Side-chain swaps in a minibinder against ywnA

Our target was the HTH-type transcriptional regulator ywnA, from Bacillota: MRLNTKYSIALHCLVFLAEYGDQMKVTSEVLARSTGCNPVIIRNILGALQRENFVTIARGVGGAHLNTDPKKLTVWQVYQAVEPEGLEHFMNLHPHPSGKCPVGRRIAEVLSHPYQQIEEAIQQTMENITLQQLLDCYHDNDDIHFDYEPDKDELES

Our starting binder was this 86-residue design: SEEEKKAQKLISLFEDFVLLIKDEFYIKEPQLSKEESIEVVENGLKAYNERIEKNKDKLSEEKREELKELFKKKAEELIEEIKNYQ

Folding the sequences together gives this model.
């Protein structure tokens, strides 16, 4: 299980729901096959998305549905839904700087502001990418969907 | 042309939908009854016809009708395949 990829799996699920959720019943098993992930992981992610009202989940075999405007749902909102600590673990200090060294004593404080600036830049970038932008990319590049891109690694021209 | 590129992408998206029905989720490994699967195909055709009309600023009326007829034919073929499958 790759805990640091929950946002990727969540985005995959949301793209699938936006594309197919109105035409078919999309269950955690369907999403598990599509993502290659354990259905338990999928159910946990759907639960997190449902708590934020980004999806609805019908009971029994009813399936999941997108419950938000793709133009308004950002990568940052999805990230926060499935990573409750946000970016706190993204920029980390090494664990044991020497207290006997003037640099070692101060390095945590010295790096604090630059690390915060980096994390804020990541958040701002995520805030500017919407589910609709991901869908537009998906709609514009059908070759990527089926050939696993052995010689194409671009989503647009 | 830009019209032809948009048309081809819509065709590819509908073909992806057909593939999911046939090979990944409903015919080869049935998740639904035949009647439910036919309903999925019919809902898909309706949804994709609406997507064609949402592209009226990029697709001529002639092209939009051409795509609707193509997708109708593909949906009818898929429904017949569903009816005839084990």
């Amino acid at each position: 299980m790759r805990l640091n990829t929950k946002y990727s799996i969540a985005l995959h699920c949301l793209v699938f729901l936006a594309e197919y959720g109105d035409q078919m019943k999309v269950t955690s098993e369907v999403l598990a096959r599509s993502t290659g992930c354990n259905p338990v992981i999928i159910r946990n992610i759907l639960g997190a998305l449902q708590r934020e009202n980004f999806v609805t989940i019908a009971r029994g075999v009813g399936g999941a549905h997108l419950n938000t405007d793709p133009k308004k749902l950002t990568v940052w909102q999805v990230y926060q839904a499935v990573e409750p600590e946000g970016l706190e673990h993204f920029m980390n200090l090494h664990p044991h700087p020497s207290g006997k060294c003037p640099v070692g004593r101060r390095i945590a404080e010295v790096l604090s502001h630059p690390y915060q600036q980096i994390e804020e830049a990541i958040q701002q970038t995520m805030e500017n990418i919407t589910l609709q932008q991901l869908l537009d990319c998906y709609h514009d590049n059908d070759d990527i969907h089926f050939d696993y891109e052995p010689d194409k690694d671009e989503l647009e021209s | 042309s830009e019209e032809e590129k948009k048309a081809q992408k819509l065709i590819s998206l509908f073909e992806d939908f057909v593939l999911l029905i046939k090979d990944e989720f409903y015919i080869k490994e049935p998740q639904l009854s035949k009647e439910e699967s036919i309903e999925v195909v019919e809902n898909g055709l309706k949804a994709y016809n609406e997507r064609i009309e949402k592209n009226k600023d990029k697709l001529s009326e002639e092209k939009r009708e051409e795509l609707k007829e193509l997708f109708k034919k593909k949906a009818e073929e898929l429904i017949e395949e569903i009816k005839n499958y084990q």

Every structure and every effect on binding described here came from computation, and none was measured in an experiment.

The first trial changed serine 12 to phenylalanine in the binder's first helix, where the serine hydrogen-bonded to the target's Asp142. According to the prediction, this variant bound worse than the start, our running best. It could not be placed reliably on the target; perhaps a bulky, oily ring was a poor neighbour for an acid.

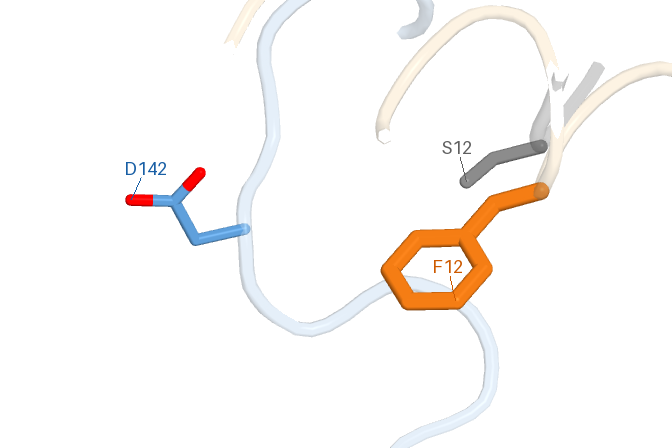
Binder serine 12 to phenylalanine beside target Asp142, with the old side chain in gray, the new one in orange and the target residue in blue. Here and below, any dashes link polar atoms that lie close in one sampled model; the discussion ignores those that don't recur across predictions.

Next door, we had leucine 13 to aspartate. This binder leucine rested against the target's Tyr138 and His139. So here was the deal: predicted binding was far worse. No dependable complex emerged, plausibly because a short, charged side chain is costly to bury against two rings.

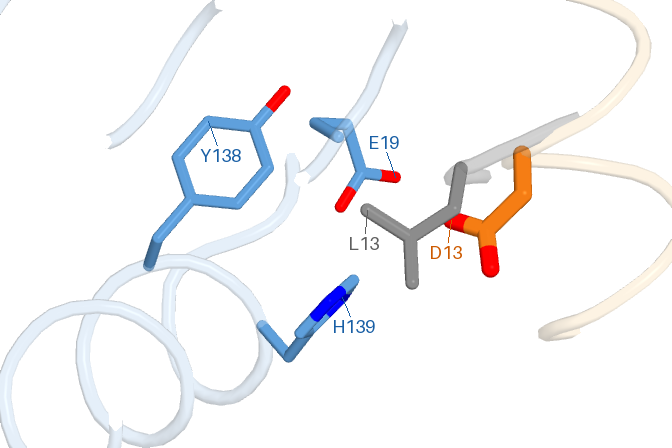
Binder leucine 13 to aspartate, with target Glu19, Tyr138 and His139.

A turn along the binder's helix came phenylalanine 17 to glutamate, replacing a ring that lay against the target's Tyr20 and Gln23. In modelled binding, the variant badly underperformed the running best. Its placement was uncertain, but glutamate presumably could not supply the flat, nonpolar face that suits a tyrosine.

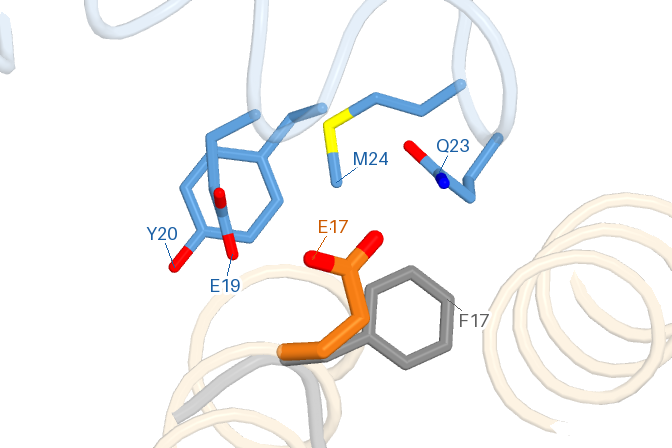
Binder phenylalanine 17 to glutamate, overlaid on the earlier pose, with target Glu19, Tyr20, Gln23 and Met24.

In the binder's second helix, one trial paired lysine 46 to glutamate with arginine 51 to glutamate. Lys46 had no lasting target contact, while Arg51 formed a salt bridge with target Glu19 and a hydrogen bond with target His139. With both introduced, computed affinity fell sharply. The model found no convincing arrangement. Repulsion from Glu19 was a likely cause, although the swaps were not tested separately.

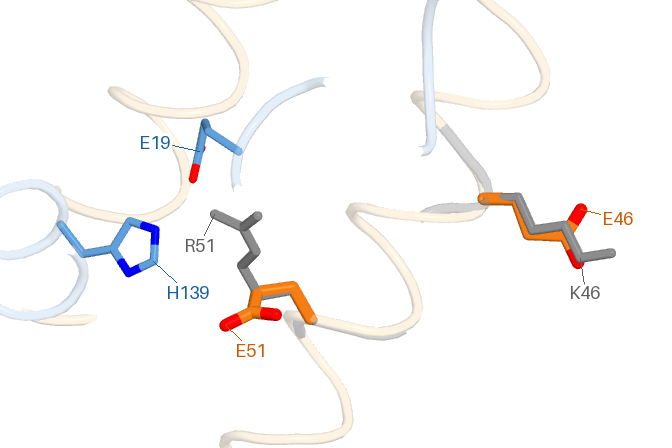
Binder arginine 51 to glutamate and lysine 46 to glutamate, overlaid on the earlier pose, with target Glu19 and His139.

On the same helix came tyrosine 48 to arginine, where the tyrosine hydrogen-bonded to target Glu19. For this swap, the model expected binding to rise, and the variant became the running best. Arg48 made a salt bridge with Glu19 and a hydrogen bond with target Gln23, while binder Lys9 and Arg51 settled against target His139. A long, positive side chain with several hydrogen-bond donors could apparently serve the acid and the amide at once.

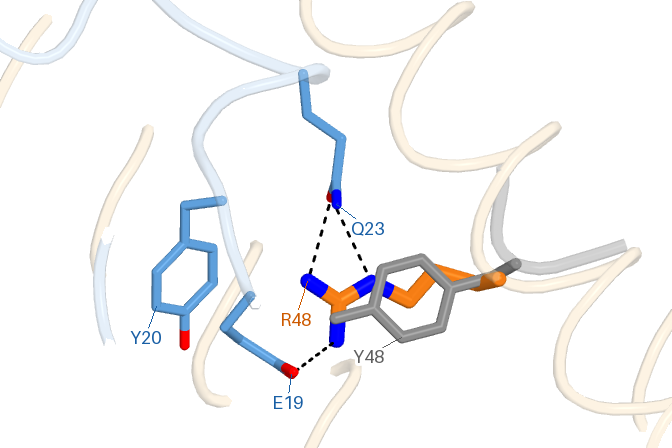
Binder tyrosine 48 to arginine, with target Glu19, Tyr20 and Gln23.

With Arg48 carried forward, the binder received leucine 13 to serine and lysine 28 to leucine. Leu13 touched target Tyr138 and His139; Lys28, in a loop, had no regular partner on the target. According to the prediction, this variant bound far worse than the running best. There was no trustworthy structure to inspect. Serine may have been too small and polar, though the loop swap could have contributed.

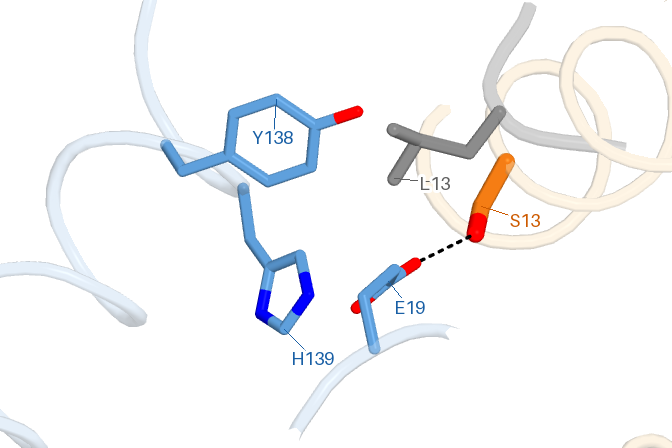
Binder leucine 13 to serine, with target Glu19, Tyr138 and His139.

Then came serine 12 to asparagine. In the running best, binder Ser12 no longer held a consistent target contact. Here was the deal with this one: it was predicted to bind better, so Asn12 was kept. The asparagine only grazed target Asp142, and binder Lys9 lost its packing against target His139. Those contacts did not explain the gain.

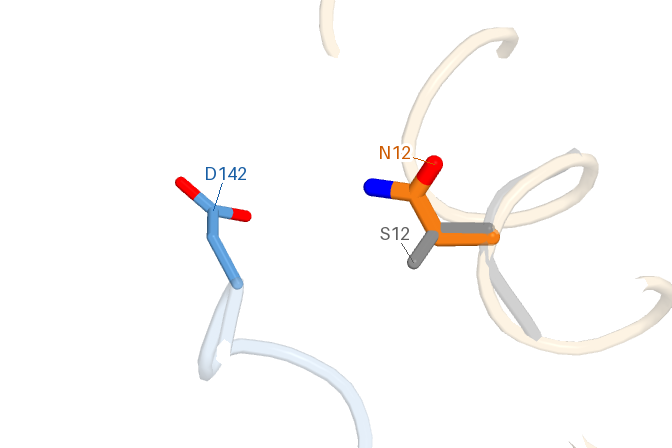
Binder serine 12 to asparagine beside target Asp142, with the old binder overlaid on the new pose.

The next trial combined leucine 13 to phenylalanine with arginine 48 to lysine. Binder Leu13 leaned on target Tyr138 and His139, and binder Arg48 engaged target Glu19 and Gln23. The pair's computed binding greatly underperformed the running best. Its docking was unresolved. The ring may have crowded its neighbours, or lysine may have lacked arginine's hydrogen-bonding geometry; the trial could not tell these apart.

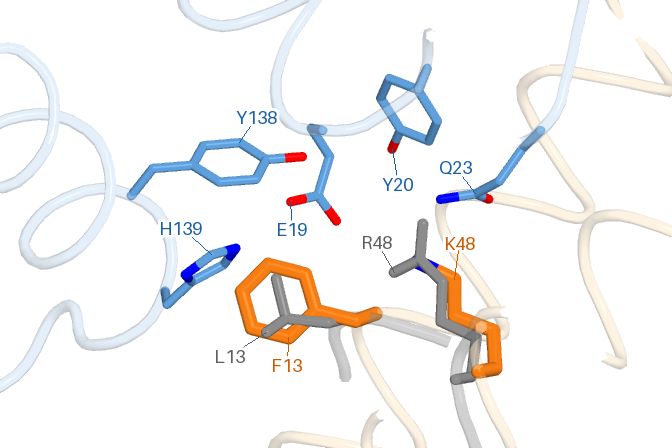
Binder leucine 13 to phenylalanine and arginine 48 to lysine, with target Glu19, Tyr20, Gln23, Tyr138 and His139.

A single swap, arginine 48 to methionine, again replaced the binder's partner for target Glu19 and Gln23. With methionine introduced, predicted affinity fell. Met48 made no persistent target contact, although binder Arg51 gained a hydrogen bond to target His139. Methionine offered length but no charge, so the missing salt bridge probably mattered.

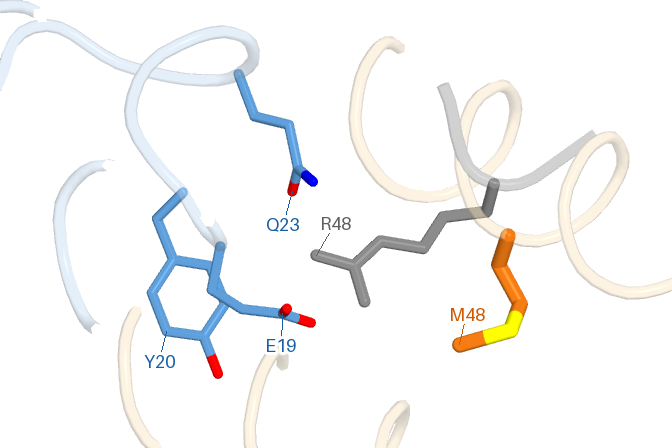
Binder arginine 48 to methionine, with target Glu19, Tyr20 and Gln23.

Back on the binder's first helix, we had phenylalanine 17 to isoleucine, at a ring that now rested on target Tyr20 alone. The model expected binding to fall steeply. It gave no reliable bound structure. Being oily was seemingly not enough, since a shorter, branched side chain presents a very different surface from a ring.

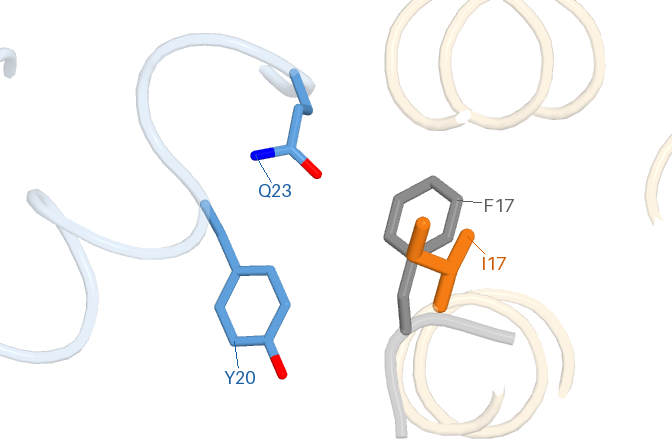
Binder phenylalanine 17 to isoleucine, overlaid on the earlier pose, with target Tyr20 and Gln23.

What about phenylalanine 17 to histidine, at that same contact with target Tyr20? According to the prediction, it bound far worse than the running best. Again the contacts could not be read. Histidine is aromatic but smaller and more polar, which suggested that this position needed both the shape and the oiliness of phenylalanine.

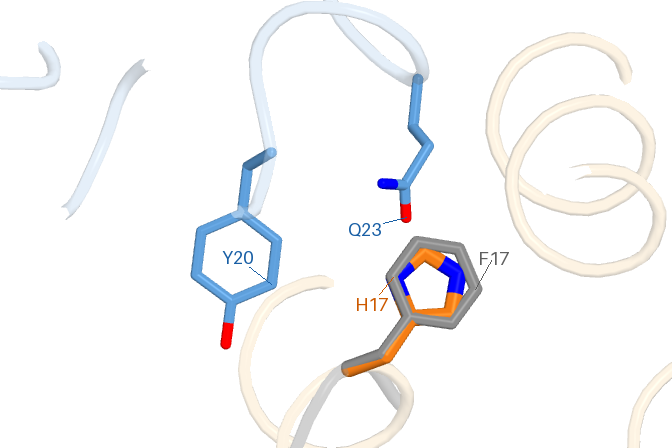
Binder phenylalanine 17 to histidine, overlaid on the earlier pose, with target Tyr20 and Gln23.

Next was leucine 13 to glutamine, at the binder's contact with target Tyr138 and His139. The deal here was that modelled binding got worse. Gln13 kept only His139. Binder Phe17 picked up target Gln23, binder Arg51 gained a hydrogen bond to target Glu19's backbone and a salt bridge with target Asp22, and binder Lys9 stopped packing against target Asp140. Neutral, longer glutamine perhaps replaced part of leucine's surface, making it less damaging than aspartate.

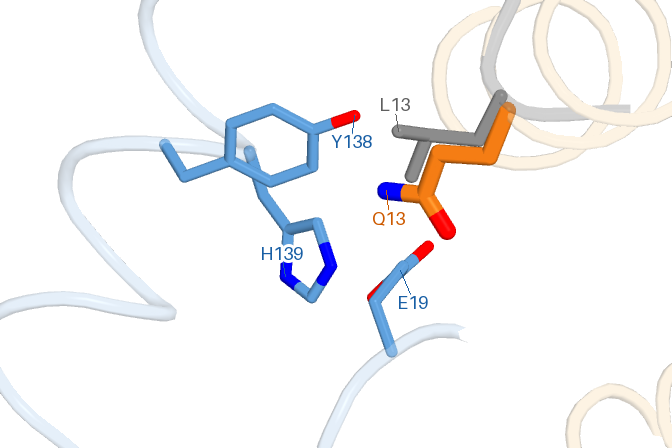
Binder leucine 13 to glutamine, with target Glu19, Tyr138 and His139.

Another trial joined leucine 20 to tyrosine, in the binder's first helix, with asparagine 43 to histidine, in its second. Leu20 nestled among target Phe16, Tyr20 and Met24, while Asn43 just brushed target Gln23. In predicted binding, the variant underperformed the running best by a wide margin. No clear binding mode appeared. Tyrosine might have overfilled that nonpolar patch, but the histidine could not be ruled out.

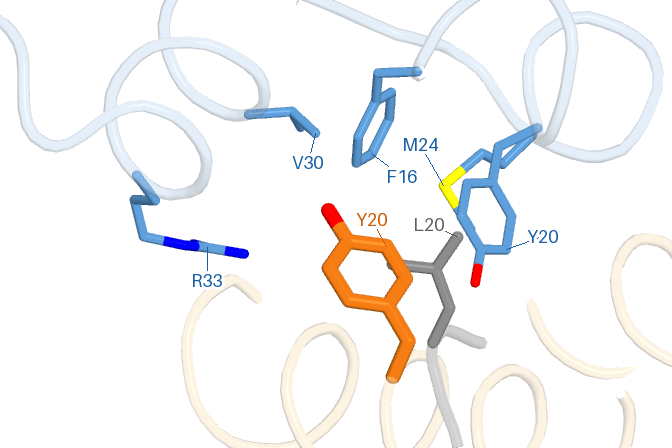
Binder leucine 20 to tyrosine, with target Phe16, Tyr20, Met24, Val30 and Arg33.

Then arginine 48 to tyrosine put the starting residue where the binder's arginine held target Glu19 and Gln23. With tyrosine reintroduced, computed affinity fell a long way. Tyr48 kept just a hydrogen bond to Glu19, and binder Lys9 gained one to the backbone of target Asp140. This supported a role for the salt bridge, though the contacts did not explain why tyrosine cost more than methionine.

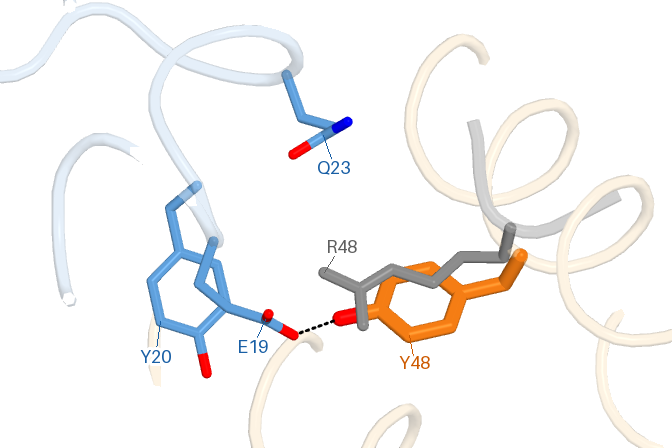
Binder arginine 48 to tyrosine, with target Glu19, Tyr20 and Gln23.

Asparagine 12 to glutamate changed a binder residue that lightly touched target Asp142. The model expected binding to hold about level, and Asn12 stayed. Glu12 found no stable target partner. Binder Lys9 traded packing on target Asp140 for target His139 and hydrogen-bonded to target Tyr138's backbone. A direct contact from position 12 therefore seemed dispensable.

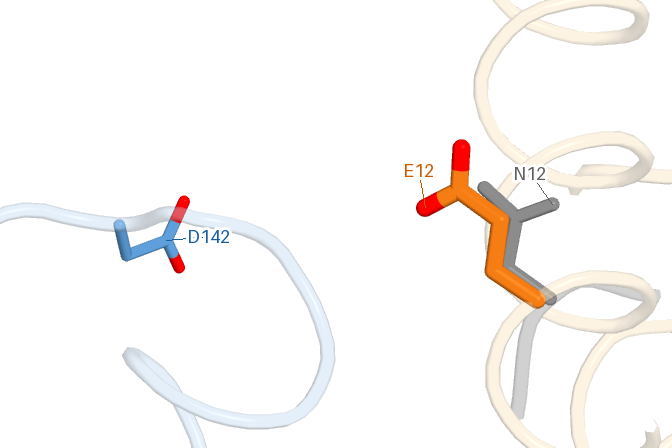
Binder asparagine 12 to glutamate, with target Asp142.

We then had glutamate 24 to phenylalanine together with leucine 32 to phenylalanine. Glu24, in the binder's first helix, formed a salt bridge with target Arg33; Leu32, in a binder loop, made no sustained target contact. According to the prediction, this variant bound better than the running best, and both swaps were kept. Phe24 lay against target Phe16, Val30 and Arg33, and Phe32 against target Met24. The binder shifted, and its Asn12 hydrogen-bonded to the backbone of target Asn141. Burying more nonpolar surface probably outweighed the lost salt bridge, but neither ring could be credited alone.

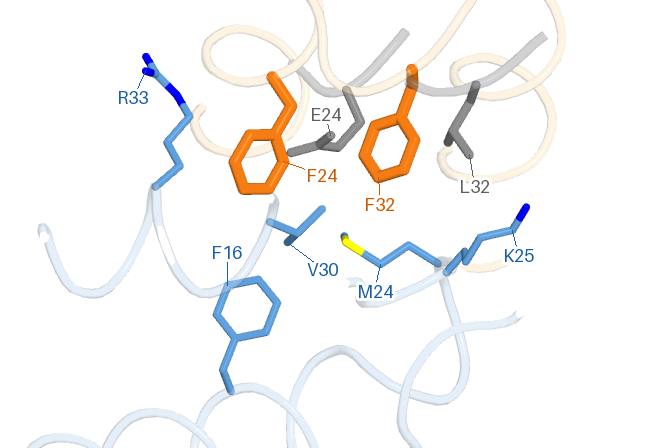
Binder glutamate 24 to phenylalanine and leucine 32 to phenylalanine, with target Phe16, Met24, Lys25, Val30 and Arg33.

That design, carrying Asn12, Phe24, Phe32 and Arg48, was the best overall, with a confidently modelled interface and far better predicted binding than the start: SEEEKKAQKLINLFEDFVLLIKDFFYIKEPQFSKEESIEVVENGLKARNERIEKNKDKLSEEKREELKELFKKKAEELIEEIKNYQ

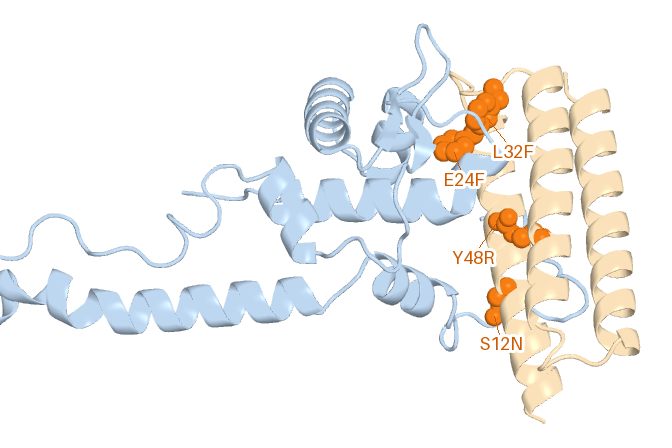
The whole final complex, with the target in pale blue, the binder in pale orange and the side chains that differ from the start as orange spheres.

So what did this target want? The predictions favored a nonpolar face on the binder's first helix: Leu13 against target Tyr138 and His139, Phe17 against target Tyr20 and, less certainly, Leu20 among target Phe16, Tyr20 and Met24. They favored extending that face with binder Phe24 and Phe32, taken as a pair. On the second helix, they favored arginine opposite target Glu19, clearly at position 48 and probably at 51. At binder position 12, polar asparagine and glutamate served about equally.

The things to avoid in the binder, on these predictions, were phenylalanine at 12, polar or charged replacements at 13, smaller or more polar side chains at 17, neutral residues at 48 and, probably, an acid at 51.